The target was a DUF6504 domain-containing protein from Actinomycetes: MRRYDEPVEVRAEPLGGPAGEEVGPAQFIWRRRLWRVLEVENRWFETADWWTAPGDDLLAEAEVWRVVAAAGPAALPGVYELARGTTAAGVPDWRLRAVVD

The starting binder was a nanobody, numbered sequentially along its chain: QLQLVESGGGLVQAGGSMRLSCAASGFTYDYSIGWHRQAPGKQRELVAKIIESYIRYDDSVKGRFTISRDNTKNTVYLQMNSLKVEDTAVYYCAAKRLRSFGGYDYWGQGTQVTVSS

Co-folded model of the target and the binder:
């Protein structure tokens, strides 16, 4: 596992299968490449570190998505963690936080 | 009509090899295939999955089992080598729509694999 903290643009779409109407990451742009999500392996919440930025923009938790994704039909897929937080303005803030596989 | 049909199971001695096949038909969307197994008295568990070119194995079968796909036949294979008695189970293939979260949507009938000592 390699750890990162890089902003990404995420397109979220309704998930297929039994999850039905739940919305999750379908594509993301990272390092100027488009990554296509092939599977959502897990989703969970983590508490933000309590020592960060006192005063403003304290976010209590981040939503973390572990996904299988590939940067194109010929690229080998990998496993990535996308974390979603929210800015003080209420705007989603997606970050790539790990390359797991 | 969507169908998954397993074949290739049977009886084999420990240390032996066996190849399972999962033939798929009727799918109109992109899907992934997972091989699962259920031993007597145990819950069904994922053994191997293939999502386009992404492959993952359960730790108990890594290095012994190989999953592969023949797109010309719409068939996914599970090559099982160095079989152990604990590999004895009913083996199922299952299909899941790509970019989904949750369980598998379609299941085959299963094929029995019995490994004798």

All structures and binding outcomes here were computed rather than measured.

The first design made the edit Y54→D in the binder's CDR2 loop. Y54 had rested against target V68, P77 and V79 and hydrogen-bonded to D101. The edit was predicted to weaken binding, and no reliable pose emerged. Aspartate probably covered the nonpolar patch poorly and may have repelled target D101.

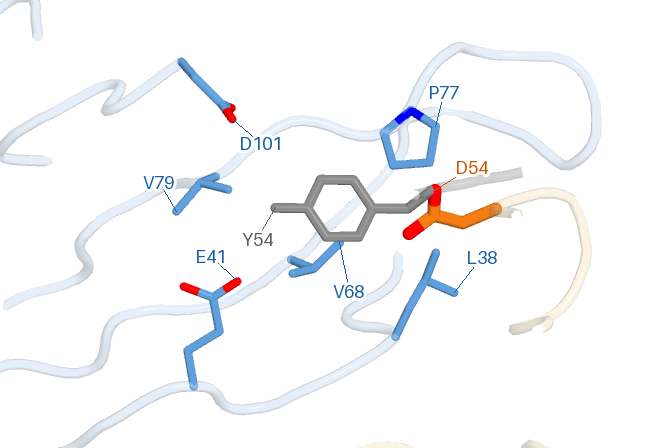
Y54→D near target V68, P77, V79 and D101, with the old side chain gray, the new one orange and target residues blue. The close-ups each come from a single predicted structure, whose polar contacts are dashed; the text goes by what most predictions agree on, which may be fewer bonds.

K49→Y replaced a CDR2 lysine that formed salt bridges with target E39 and E41. It underperformed the starting design in silico and could not be placed with confidence. A neutral ring presumably could not replace a positive charge beside those glutamates.

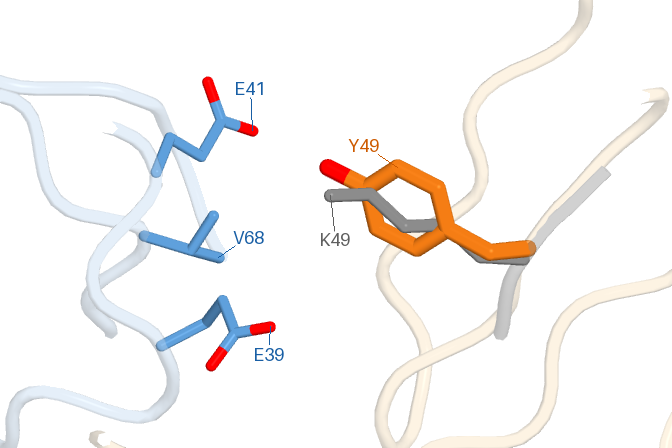
K49→Y with target E39, E41 and V68.

E52→L and S53→G came together in CDR2. E52 had formed a salt bridge with target R36 and touched L38, while S53 only grazed target A75, L76 and P77. The pair was computed to be unfavorable, and its pose was uncertain. The lost charge or a floppier loop could have been responsible.

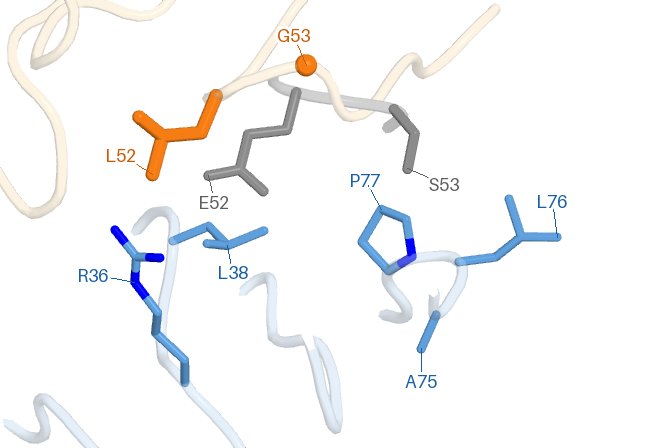
E52→L and S53→G with target R36, L38, A75, L76 and P77.

D105→G removed a CDR3 side chain that brushed target G17 and P18. Predicted binding was essentially unchanged. The glycine made no lasting contact, while binder F101 gained contacts with target G16, E22 and W65, and binder R99 lost target V37. The aspartate seemed dispensable.

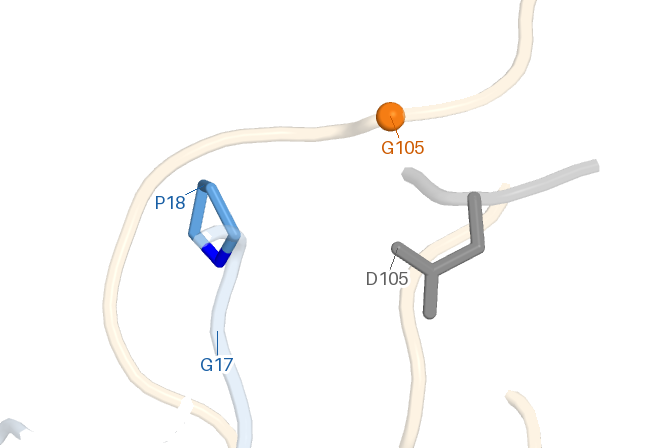
D105→G with target G17 and P18.

D105→N swapped the same lightly engaged aspartate for its neutral amide. The modelled interaction stayed about level. Asparagine just reached target P18, again suggesting that charge mattered little here.

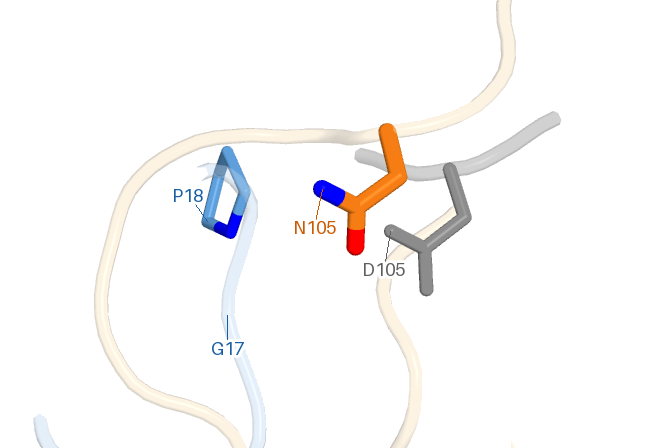
D105→N with target G17 and P18.

S53→Q lengthened the serine that skimmed target A75, L76 and P77. It was computed to be roughly neutral, so the start remained the running best. The pose shifted: Q53 grazed target P73, and binder Y54 traded target V68 and V79 for L38, A70 and the G72 backbone. Gains and losses may have cancelled.

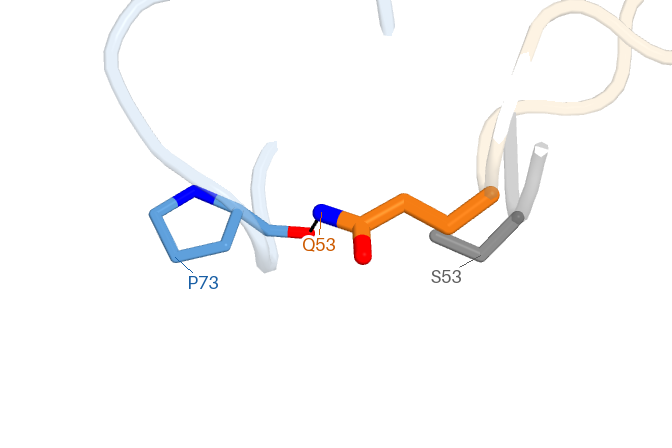
S53→Q near target P73, with the old binder laid onto the new pose.

The next design combined I51→V in CDR2 with R99→F in CDR3. I51 had leaned on target L38 and E39. R99 had paired with target E13, touched V37 and made backbone hydrogen bonds with G16 and L38. The edits were predicted to boost binding, and both entered the running best. V51 kept the same partners. F99 kept the backbone bonds and nestled among target E13, L15, G24, P25, A26, V37 and V40. Filling this largely nonpolar site plausibly outweighed the lost salt bridge, though neither edit was tested alone.

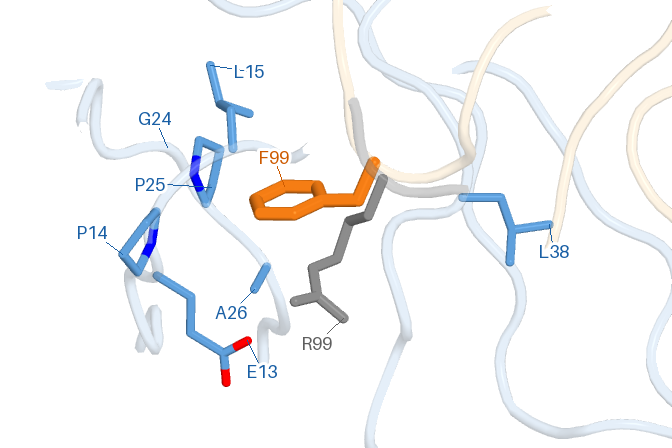
R99→F with target E13, P14, L15, G24, P25, A26 and L38.

K49→N put a short, neutral amide in place of the lysine bridging target E39 and E41. The modelled interaction got weaker. N49 scarcely reached E39, and a new salt bridge from binder R56 to that glutamate apparently did not compensate.

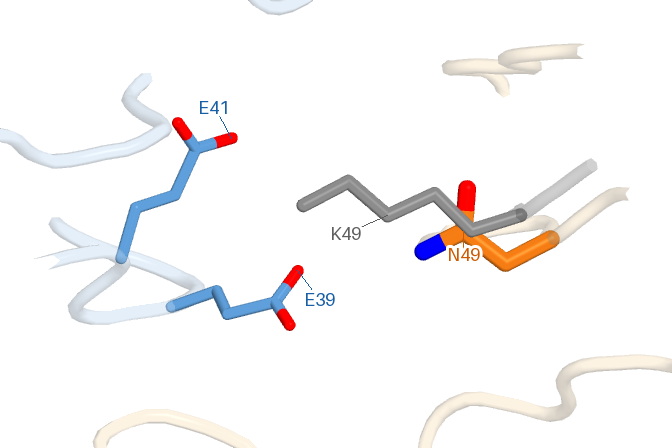
K49→N with target E39 and E41.

F99→L exchanged the ring lying among target L15, P25, A26 and their neighbors for a smaller hydrophobe. The design roughly matched the running best in silico, and F99 stayed. Leucine retained target L15, A26 and V37 and the backbone bonds, so the ring's wider reach seemed unnecessary.

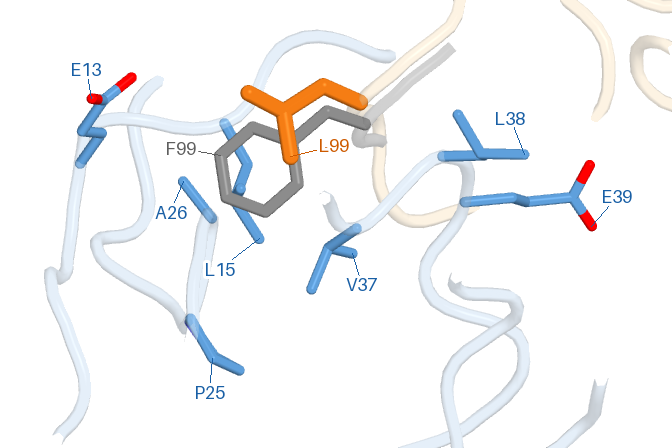
F99→L with target E13, L15, P25, A26 and V37.

Y54→N was paired with K96→A. Y54 had covered target V68, P77 and V79, while K96 in CDR3 had a salt bridge to target E39 and a hydrogen bond to the V40 backbone. The pair was predicted to diminish binding sharply, and no dependable pose was found. Losing either the ring or the charge could have contributed.

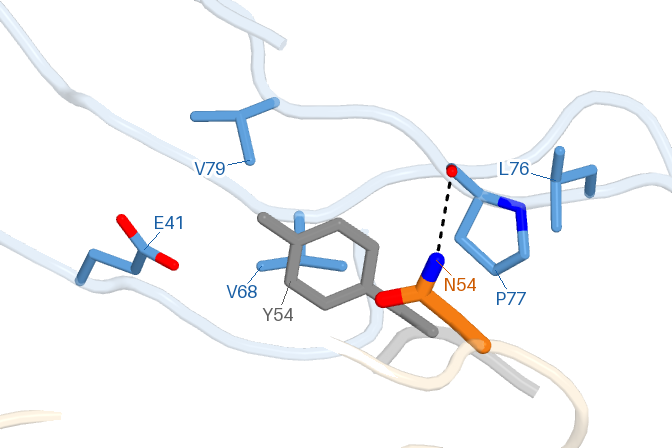
Y54→N with target E41, V68, L76, P77 and V79.

K49→G removed the side chain that paired with target E39 and E41. It was computed to be unfavorable. Glycine held no stable contact, and binder K96 lost its bond to target V40. Binder S32 gained a hydrogen bond to target E39, probably a poor substitute for the salt bridges.

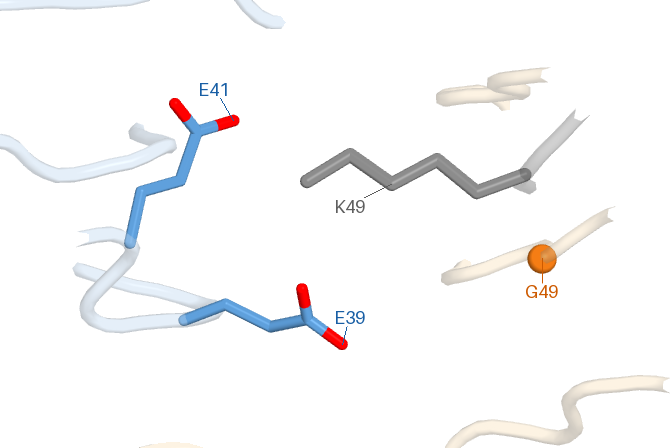
K49→G with target E39 and E41.

F101→L changed a CDR3 residue that sat against target V40 in the running best. It was predicted to strengthen binding and was carried forward. Leucine instead met target L15, R43 and W65, perhaps because a branched side chain fitted there better than a flat ring. Binder L98 also gained target E39, though binder F99 lost its backbone bond to target L38.

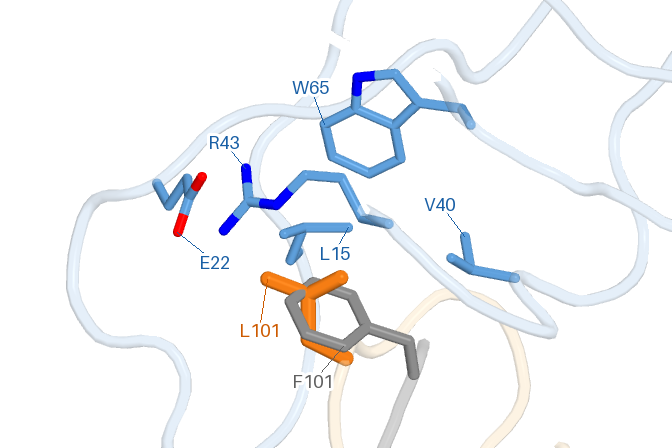
F101→L with target L15, E22, V40, R43 and W65.

K49→V placed a small hydrophobe where lysine had engaged target E39 and E41. The modelled interaction got much weaker. Valine found no consistent partner, and CDR3's contacts rearranged. The missing positive charge was again the likely cause.

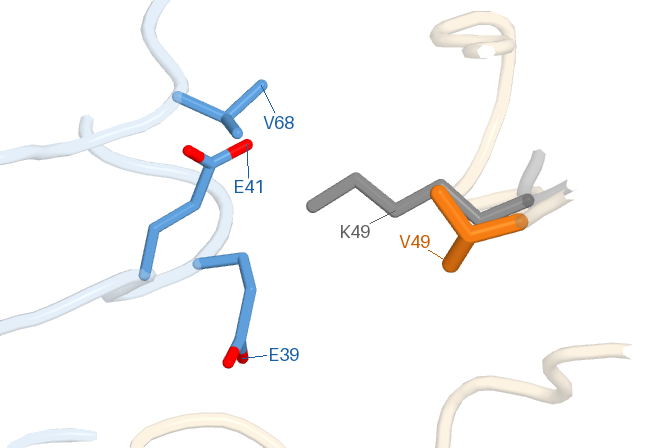
K49→V with target E39, E41 and V68.

K49→I and F99→L together changed the lysine facing target E39 and E41 and the ring beside target L15, A26 and V37. The design underperformed by a wide margin in silico, with no trustworthy pose. Since F99→L alone had been neutral in an earlier background, K49→I was the likelier cause.

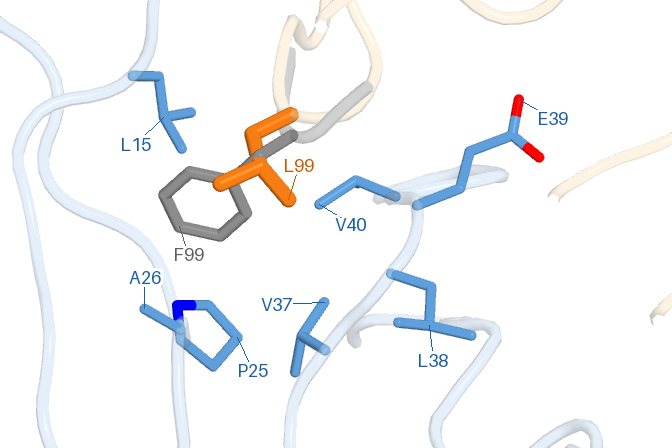
F99→L with target L15, P25, A26, V37 and V40.

Y54→N then came alone, replacing the tyrosine that lay across target V68, P77 and V79 and hydrogen-bonded to D101. It was predicted to weaken binding greatly. Asparagine kept only P77, and binder E52 lost target R36 and L38. As with aspartate, a small polar side chain seemed unable to cover this patch.

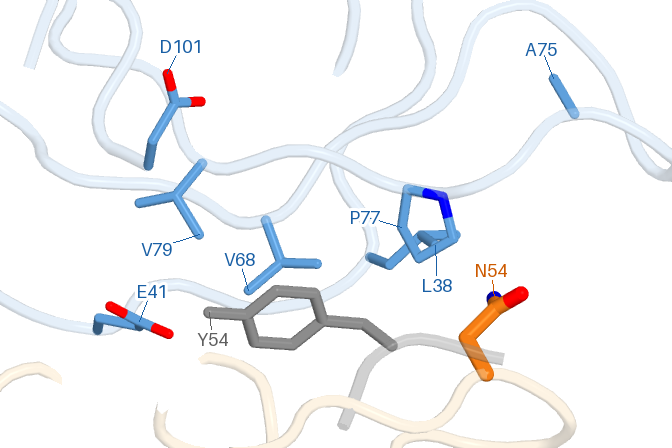
Y54→N with target L38, V68, P77, V79 and D101.

L98→Y enlarged a CDR3 residue in contact with target L38 and E39. It was computed to be favorable and joined the running best. Y98 itself touched only L38, but binder V51 gained target L38 and V68, and binder F99 recovered its backbone bond to L38. Better seating of these neighbors may have outweighed the loss of binder K96's salt bridge to target E39.

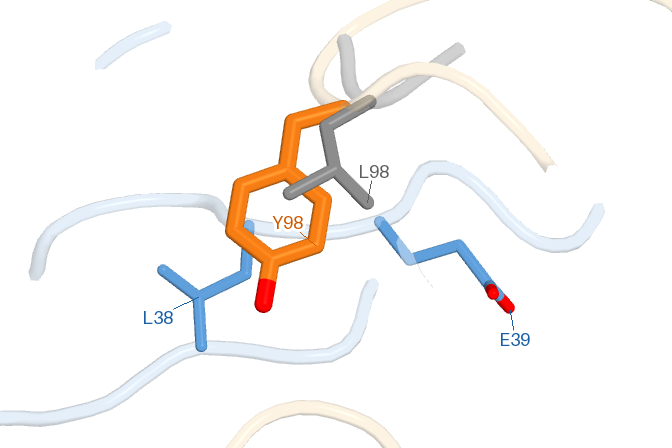
L98→Y with target L38 and E39.

T28→I altered a CDR1 threonine that had no persistent contact with the target. It was predicted to diminish binding severely. Isoleucine made no such contact either, while binder R97 lost target G16 and G17 and binder S32 settled against target E39. These changes did not clearly explain so large an effect.

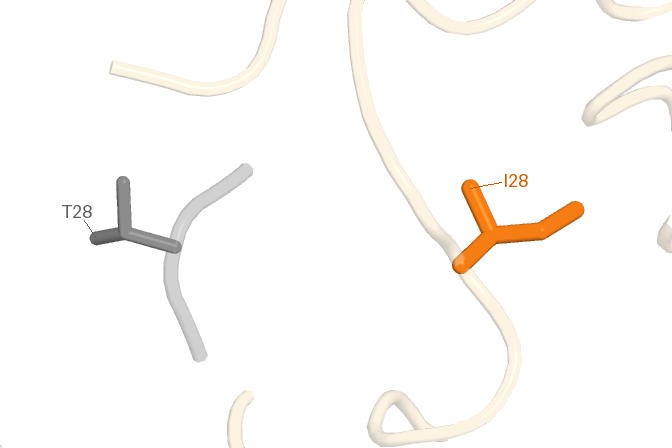
T28→I, with the old binder laid onto the new pose and no target residue close enough to draw.

The overall best design carried I51→V, L98→Y, R99→F and F101→L. It far outperformed the start in silico, and its interface was predicted with confidence.

Its sequence was: QLQLVESGGGLVQAGGSMRLSCAASGFTYDYSIGWHRQAPGKQRELVAKIVESYIRYDDSVKGRFTISRDNTKNTVYLQMNSLKVEDTAVYYCAAKRYFSLGGYDYWGQGTQVTVSS

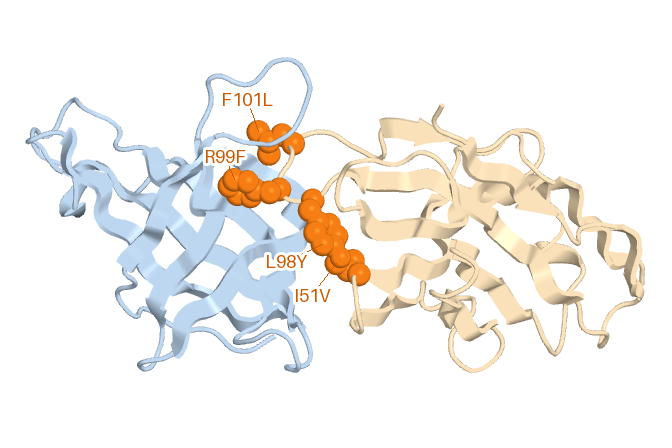
The whole final complex, with the target pale blue, the binder pale orange and side chains that differ from the start as orange spheres.

Against this target, the predictions favored positive charge facing the acidic E39 and E41, with hydrophobic side chains on the surfaces nearby. Binder K49 bridged both glutamates, supported by R56 at target E41 and by S32 and K96 at target E39. Binder position 54 did best as tyrosine, covering target V68, P77 and V79 and hydrogen-bonding to D101. Binder V51, E52 and Y98 gathered around target L38.

In CDR3, the models preferred tyrosine to leucine at 98, and leucine to phenylalanine at 101, beside target L15, R43 and W65. Binder position 99 accepted phenylalanine or leucine against target L15, A26 and V37, with its backbone bonded to G16 and L38. Single edits at binder positions 53 and 105 offered no predicted gain. The predictions argued against removing the binder's charge at 49, putting a small polar residue at 54, combining E52→L with S53→G, or introducing isoleucine at 28, even though that position lay outside the contact surface.